Client: My target is a STAS/SEC14 domain-containing protein from Oceanospirillaceae. Where does my 68-residue minibinder sit on it?

Target sequence: MAYSVVKDGEGIISVTYKDKVDLAERYSAVSDACKHIDDIAAVRLLIDVREVVVNMTLNEQKTFGNFLANKYELSEAKVAVLHKSDNNPNQAIDTYAYMQGYHLVEFTDPGEARLWLKGAIA

Starting binder: NNEKKFSKKEQEAILTVFEEIIEKKRSSSGSSDEEEEKLFKKFRKRVREAREKGLTAEELIAKVRELL

A model of the two together, with the target as the first chain:
Amino acid sequence: MAYSVVKDGEGIISVTYKDKVDLAERYSAVSDACKHIDDIAAVRLLIDVREVVVNMTLNEQKTFGNFLANKYELSEAKVAVLHKSDNNPNQAIDTYAYMQGYHLVEFTDPGEARLWLKGAIA
Amino acid sequence: NNEKKFSKKEQEAILTVFEEIIEKKRSSSGSSDEEEEKLFKKFRKRVREAREKGLTAEELIAKVRELL
């Protein structure tokens, strides 16, 4: 399975990508994550890309980043992107989404990411 | 604050310049994935700083062209 999606007891929706992941699988993961949303104004996402191998062209990454920024269900989401300290495979996706106002912050420490998502870090 | 927002047209112009830089580096030197990742980071830093300082789109484009 290229990804997993879980909502934990704190209400954080965690999407974990692993191994080769293409554009269709990215769309599928977002669709599954959105099924966990109870209140669009209170969406908190943890996107774990530490073990992903990107199987997308730059244009596909641009397409996905633009998709994220325009997804109604994610319009007020806080999004933490969790990557390894030496490599952020989400860099292009995050850039295109960020340009359009997608509320994301990148982290290398899972504890810091979760504190930010819970509103403990500005 | 983050009240300086670029219009849709301004966002497209800024991204077009950045994409031209990406393409030029890919075609001329065979840049590595690591070098390209750093370029995206530098671009986002410049966008963030421009929003904080209230730069115009033209001023930000000039800063982005320095990445070439």
């Amino acid at each position: 399975m290229a990804y997993s999606v879980v909502k934990d007891g704190e209400g954080i929706i965690s999407v974990t990508y692993k191994d080769k992941v293409d554009l269709a699988e990215r769309y599928s993961a977002v669709s599954d994550a959105c099924k966990h949303i109870d209140d669009i104004a209170a969406v908190r996402l943890l996107i774990d890309v530490r073990e992903v191998v990107v199987n997308m062209t730059l244009n596909e990454q641009k397409t996905f980043g633009n998709f994220l920024a325009n997804k109604y269900e994610l319009s007020e989401a806080k999004v933490a992107v969790l990557h390894k300290s030496d490599n952020n495979p989400n860099q292009a996706i995050d850039t295109y989404a960020y340009m359009q106002g997608y509320h994301l912050v990148e982290f290398t420490d899972p504890g810091e990411a979760r504190l930010w998502l819970k509103g403990a870090i500005a | 604050n983050n009240e300086k927002k670029f219009s849709k047209k301004e966002q497209e112009a800024i991204l077009t310049v950045f994409e031209e830089i990406i393409e030029k580096k890919r075609s001329s030197s065979g840049s590595s994935d690591e070098e390209e990742e750093k370029l995206f980071k530098k671009f986002r830093k410049r966008v963030r700083e421009a929003r904080e300082k209230g730069l115009t789109a033209e001023e930000l484009i000039a800063k982005v062209r320095e990445l070439l």

Consultant: Two binder helices lie against a mostly helical site that includes target L58, K62, Q91, T95, Y96 and M99. Every structure and outcome here is a computed prediction, untested by experiment.

Client: Each trial changes the best design so far, the parent. What does Q11→N + V47→R do to affinity?

Consultant: Predicted affinity decreases, so the parent stays. In the binder's first helix, N11 adds a hydrogen bond to the backbone of target M99. In the second, R47 rests on target Y98 and M99, as valine does. Binder E37 loses its hydrogen bond to target N88, which may contribute to the decline.

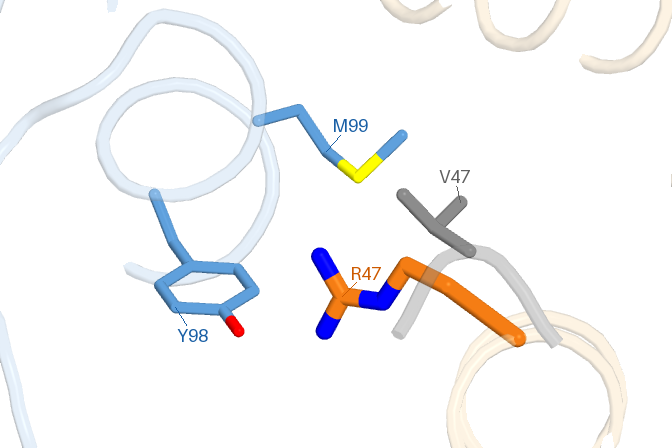
V47→R beside target Y98 and M99, with the old side chain gray, the new one orange and target residues blue. These views use one predicted model apiece and draw its polar contacts as dashes; the text goes by what most predictions agree on, which may be fewer bonds.

Client: Is L15→Y + R26→Q expected to enhance or reduce affinity?

Consultant: It is expected to reduce it greatly. Binder L15 lies against target Y96 and M99, whereas tyrosine meets target D94, T95, Y98 and E106 in a shifted pose. Binder position 26 loses target L58. The bulky ring may not fit where leucine does.

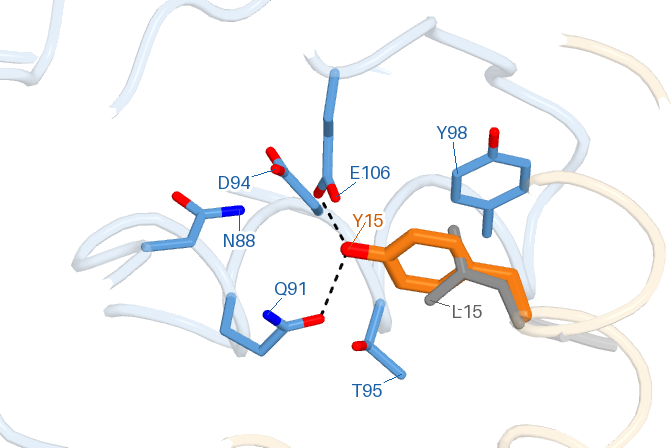
L15→Y near target D94, T95, Y98 and E106, with the old binder laid onto the new pose.

Client: Is E19→D + E37→M + V47→R worse at binding than the parent, or better?

Consultant: Far worse, by prediction. In the parent, these positions reach target K62 and Y96, N88 and Q91, and Y98 and M99, respectively. The variant cannot be placed reliably, so its contacts offer no explanation.

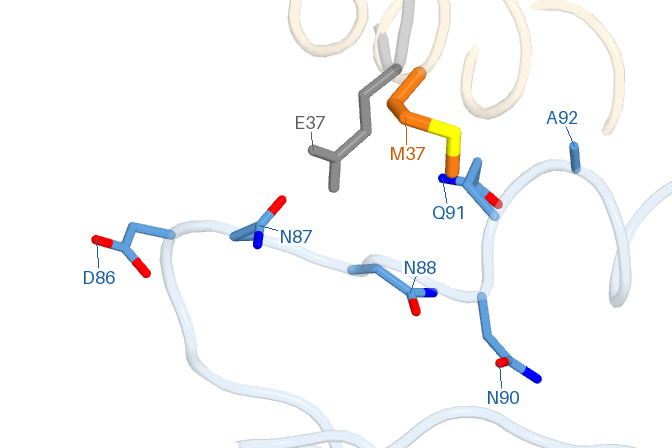
E37→M near target N88 and Q91, with the variant laid onto the parent's pose.

Client: Following E19→Q + F40→Y, how does the binder compare with the parent?

Consultant: It is predicted to bind far worse, with no dependable pose. Glutamine removes the charge that pairs with target K62. Tyrosine adds a hydroxyl to a ring nestled among target L58, Q91, A92, T95 and Y96. Either could be costly.

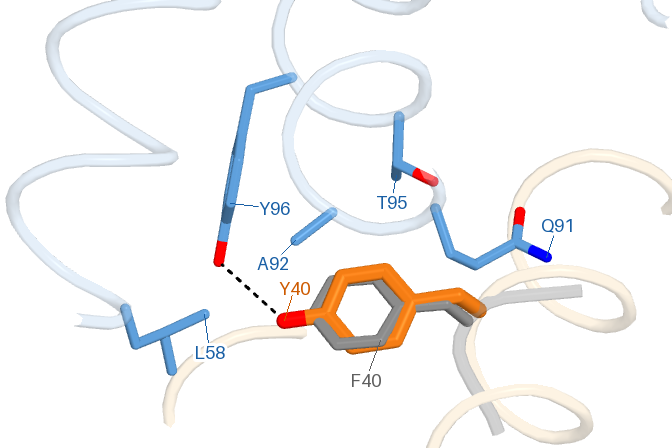
F40→Y among target L58, Q91, A92, T95 and Y96.

Client: Is K41→L + R44→S an improvement or a regression?

Consultant: A large predicted regression. Both original residues meet target Q91 from the second helix, and binder R44 forms a salt bridge with target E106. The replacements drop two positive charges, but the variant's placement is too uncertain to show what matters.

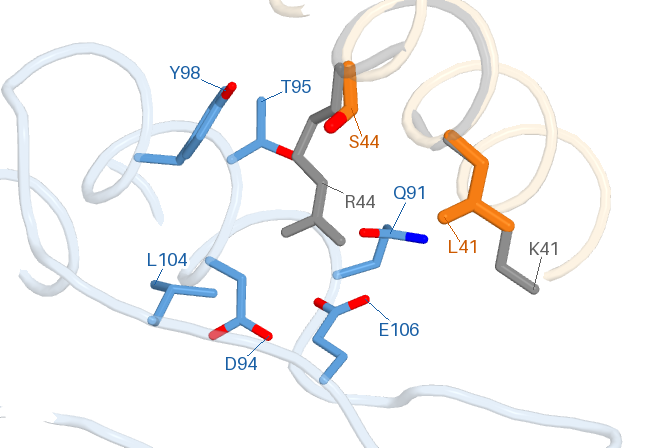
R44→S + K41→L near target Q91, T95 and E106, with the variant laid onto the parent's pose.

Client: How does E19→D + E36→Q + V47→R affect affinity?

Consultant: Computed affinity falls, and the starting design remains the parent. The shorter binder D19 keeps the salt bridge to target K62 and the hydrogen bond to Y96, but stops packing against that ring. Binder Q36 and R47 keep their predecessors' neighbors, so the contacts explain little.

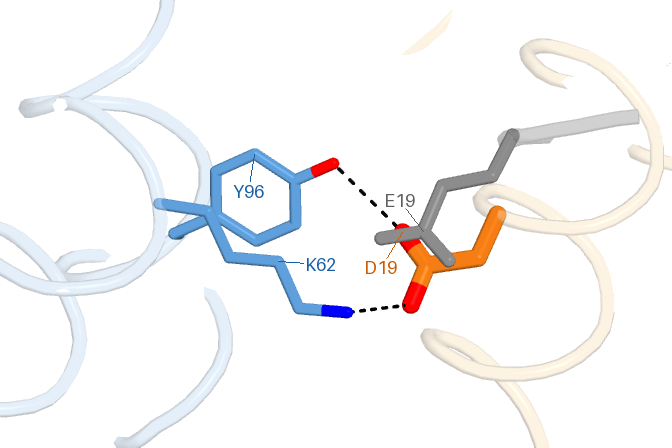
E19→D with target K62 and Y96.

Client: Should E12→M + E19→D + E36→Q enhance affinity or reduce it?

Consultant: It is expected to enhance it, and all three changes carry forward. Binder M12 grazes target Q100, where glutamate has no steady partner. Binder D19 holds target K62 and Y96, and Q36 settles against target L58, perhaps because a neutral amide suits leucine better than a charge does. The previous trial shares two of these changes, so the difference lies in adding M12, keeping V47, or both.

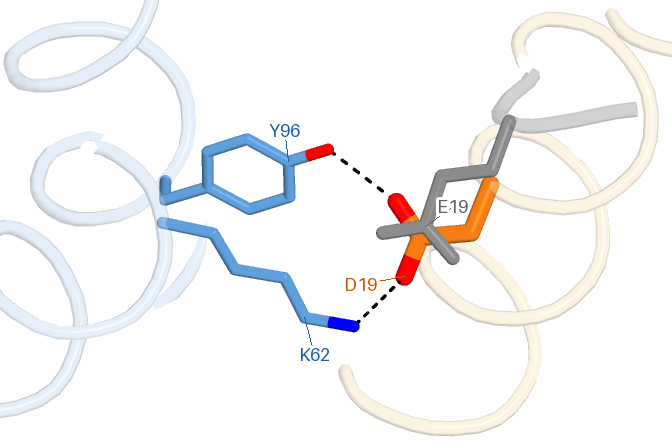
E19→D beside target K62 and Y96.

Client: Does D19→S + I22→R + E37→Q bind worse than this new parent, or better?

Consultant: Far worse, according to the prediction. Serine gives up both the salt bridge to target K62 and the hydrogen bond to Y96. Binder R22 closes on target L58 and binder Q37 bonds to target N87, but these gains apparently cannot replace the acid.

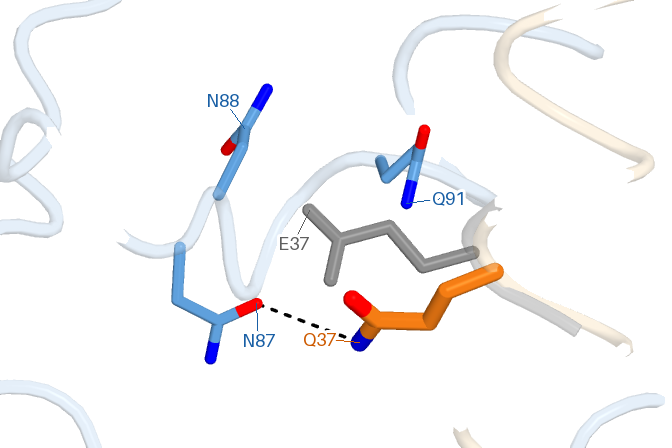
E37→Q near target N87, N88 and Q91.

Client: After Q11→N + R44→V + V47→R, how does binding compare?

Consultant: It is modelled as better, and this becomes the parent. The pose shifts. Binder N11 bonds to the backbone of target M99, while R47 takes over valine's contact with that methionine. Binder position 44 trades target T95, Y98 and the E106 salt bridge for packing against Q91. Since Q11→N + V47→R loses on the starting design, its value seems to depend on V44, the inherited changes, or both.

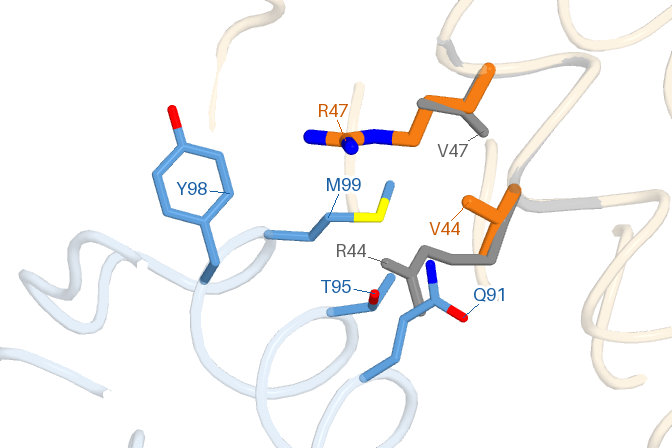
R44→V + V47→R near target Q91, T95, Y98 and M99, with the old binder laid onto the new pose.

Client: Is L15→M + F40→H + F43→L a step forward or back?

Consultant: A long step back in predicted binding, with no trustworthy pose. In the parent, binder L15 and F43 both touch target M99, and F40 fills the patch around target A92. A smaller, more polar histidine plausibly suits that patch poorly, though three hydrophobic residues change together.

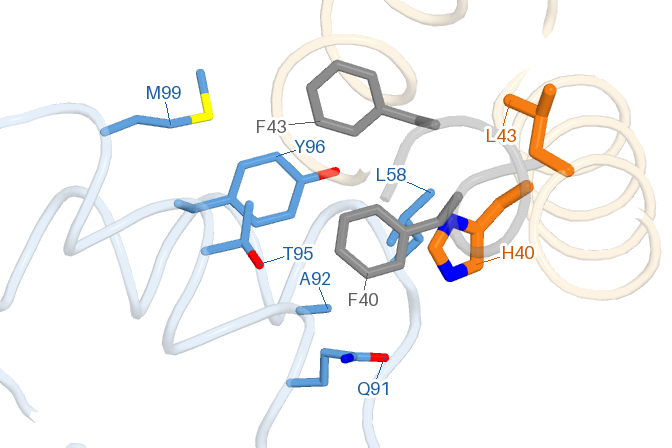
F40→H + F43→L near target L58, A92, T95 and M99.

Client: What is the effect of K8→N + I14→V + K41→Y on affinity?

Consultant: Predicted affinity drops sharply. Binder K8 rests against target Q100, which asparagine only brushes, while V14 still reaches target M99. Tyrosine forfeits lysine's hydrogen bond to target Q91, and binder V44 loses Q91 too. Loosening both regions may explain the drop.

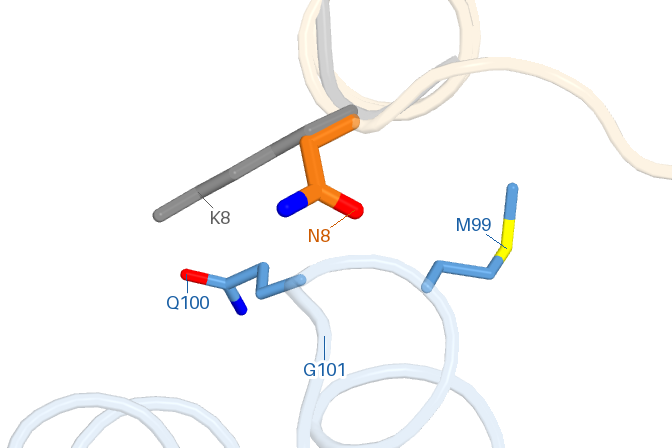
K8→N near target M99, Q100 and G101.

Client: Would N11→M + E37→D + V44→Q be affinity-enhancing or affinity-reducing?

Consultant: It is expected to be strongly reducing. Methionine cannot reproduce asparagine's side-chain hydrogen bond to the backbone of target M99. In the parent, binder E37 bonds to target Q61 and V44 meets target Q91. Those contacts may suffer too, but no reliable pose emerges to confirm it.

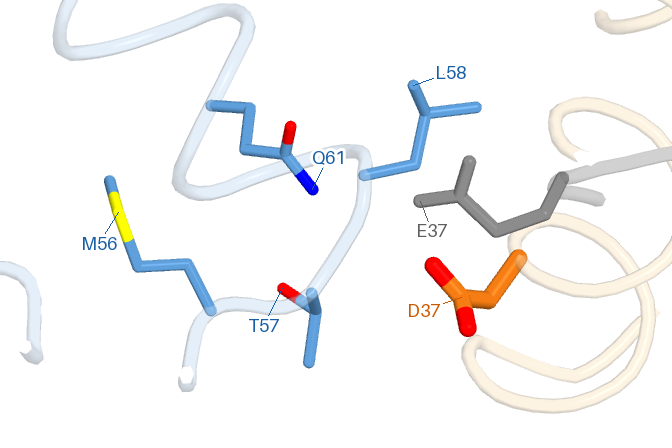
E37→D near target M56, T57, L58 and Q61.

Client: Is K5→E + E37→M a worse binder than the parent, or a better one?

Consultant: Better, by prediction, and both changes are kept. In a binder loop, E5 hydrogen-bonds to target Y98, which lysine scarcely reaches. Binder position 37 exchanges its hydrogen bond with target Q61 for packing against L58, a natural partner for methionine. Binder D33 also gains a bond to the backbone of target L58, and F40 regains target Y96. Neither change can be credited alone.

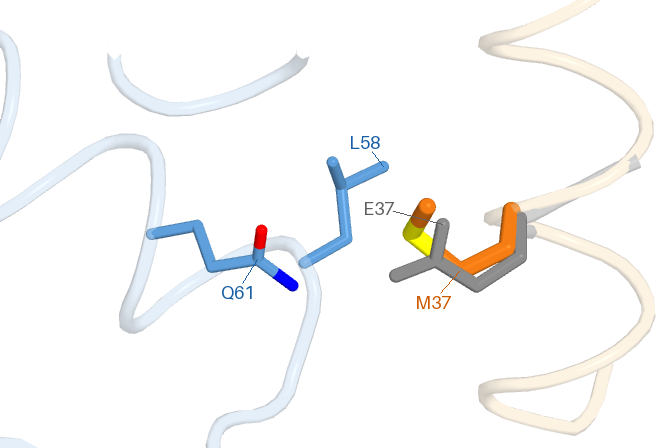
E37→M with target L58 and Q61.

Client: With F43→E + V44→L + R47→G, how does the binder compare?

Consultant: It is computed to bind far worse. Binder F43 and R47 both cover target M99, and neither replacement holds any steady contact. Binder L44 still meets target Q91, but F40 and K41 lose it. Uncovering the methionine is a likely cost, and glycine may also weaken the helix.

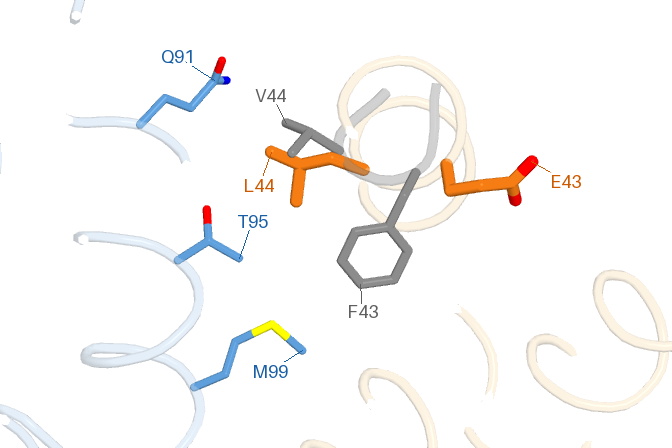
V44→L + F43→E near target Q91, T95 and M99.

Client: Does E5→L + L15→M + F40→N improve binding or set it back?

Consultant: The prediction is a severe setback, and the binder's position is unresolved. Leucine cannot make glutamate's hydrogen bond to target Y98, and asparagine lacks phenylalanine's broad nonpolar face. Binder position 15, against target Y96 and M99, changes too, so the blame cannot be divided.

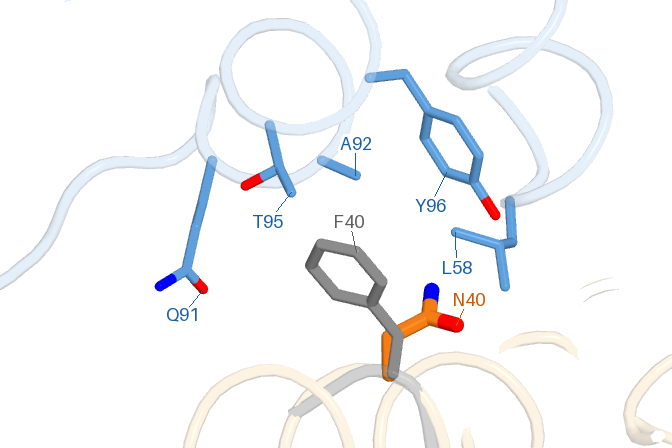
F40→N among target L58, Q91, A92, T95 and Y96, with the variant laid onto the parent's pose.

Client: What happens to affinity with L15→A + R47→L?

Consultant: Modelled affinity decreases. Alanine hardly reaches target Y96 and M99, which binder L15 covers. Binder L47 keeps arginine's contact with target M99, while D33 loses its backbone bond to target L58. The gap at binder position 15 seems the likelier cause.

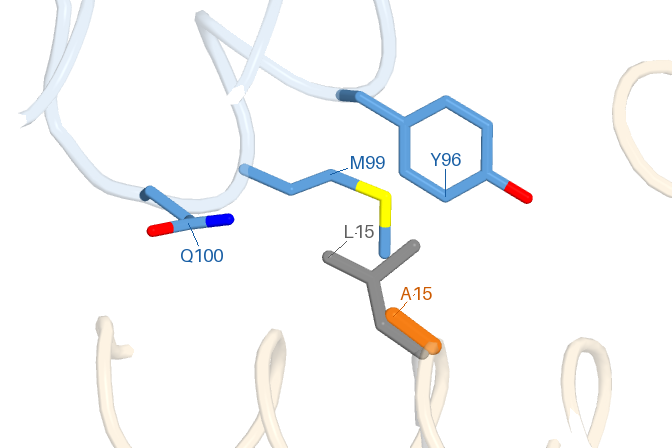
L15→A near target Y96, M99 and Q100.

Client: Do you expect R26→Y + V44→L + R47→M to raise or lower affinity?

Consultant: It is expected to lower it. Binder position 26 loses a faint contact with target N59, and M47 stays on target M99. Binder L44 touches target T95 as well as Q91, while binder F40 loses Q91. The larger leucine might crowd that ring, but the contacts don't settle it.

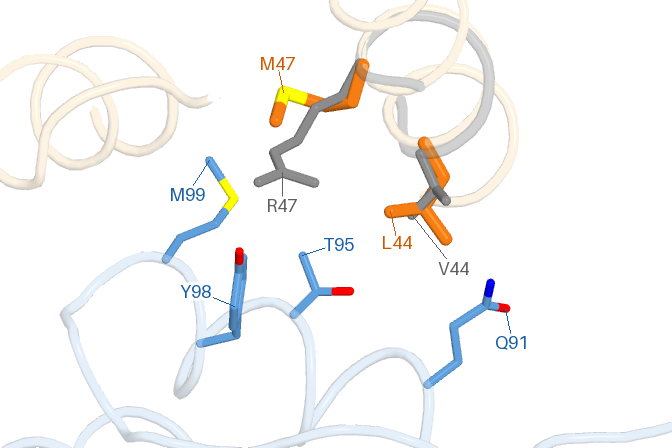
V44→L + R47→M near target Q91, T95, Y98 and M99.

Client: Is N11→W + F40→A + F43→M worse than the parent, or better?

Consultant: Far worse in predicted binding, with no credible pose. Alanine removes the ring that spans target L58 to Y96. The other changes replace binder N11 and F43, which hold target M99 by a hydrogen bond and packing. Any of these could contribute.

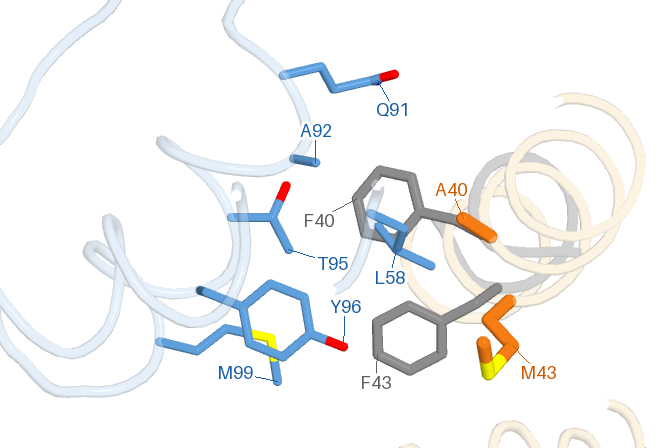
F40→A + F43→M near target L58, A92, Y96 and M99, with the variant laid onto the parent's pose.

Client: Which design comes out best overall?

Consultant: The one carrying K5→E + Q11→N + E12→M + E19→D + E36→Q + E37→M + R44→V + V47→R. It is predicted to bind far better than the start, with a confidently modelled interface.

Final binder: NNEKEFSKKENMAILTVFDEIIEKKRSSSGSSDEEQMKLFKKFVKRRREAREKGLTAEELIAKVRELL

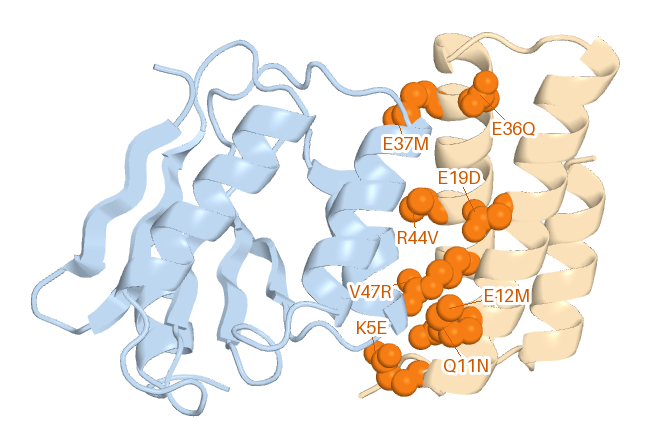
The final complex, with the target pale blue, the binder pale orange and side chains that differ from the start as orange spheres.

Client: So what does this target want from a binder?

Consultant: The predictions favor a hydrophobic center. Binder F40 sits among target L58, Q91, A92, T95 and Y96, while binder I14, L15 and F43 gather around target M99. Binder position 47 also meets M99, with valine or arginine depending on the rest of the design. In the best combination, binder M37 lies against target L58, a compact V44 against target Q91, and K8 and M12 against target Q100.

Around that center, they favor specific polar partners. An acid at binder position 19, glutamate or aspartate, engages target K62 and Y96. Hydrogen bonds run from binder N11 to the backbone of target M99, from binder D33 to the backbone of target L58, from binder K41 to target Q91, and from binder E5 to target Y98.

They disfavor every variant that replaces binder L15, F40, K41 or F43, or removes the charge at position 19. Those changes always come with others, so the case for each position is an inference. Context matters as well: E19→D, E37→M and V47→R each appear in both winning and losing trials. The predictions favor keeping the hydrophobic center and its neighboring acid intact while varying the surrounding residues in combination.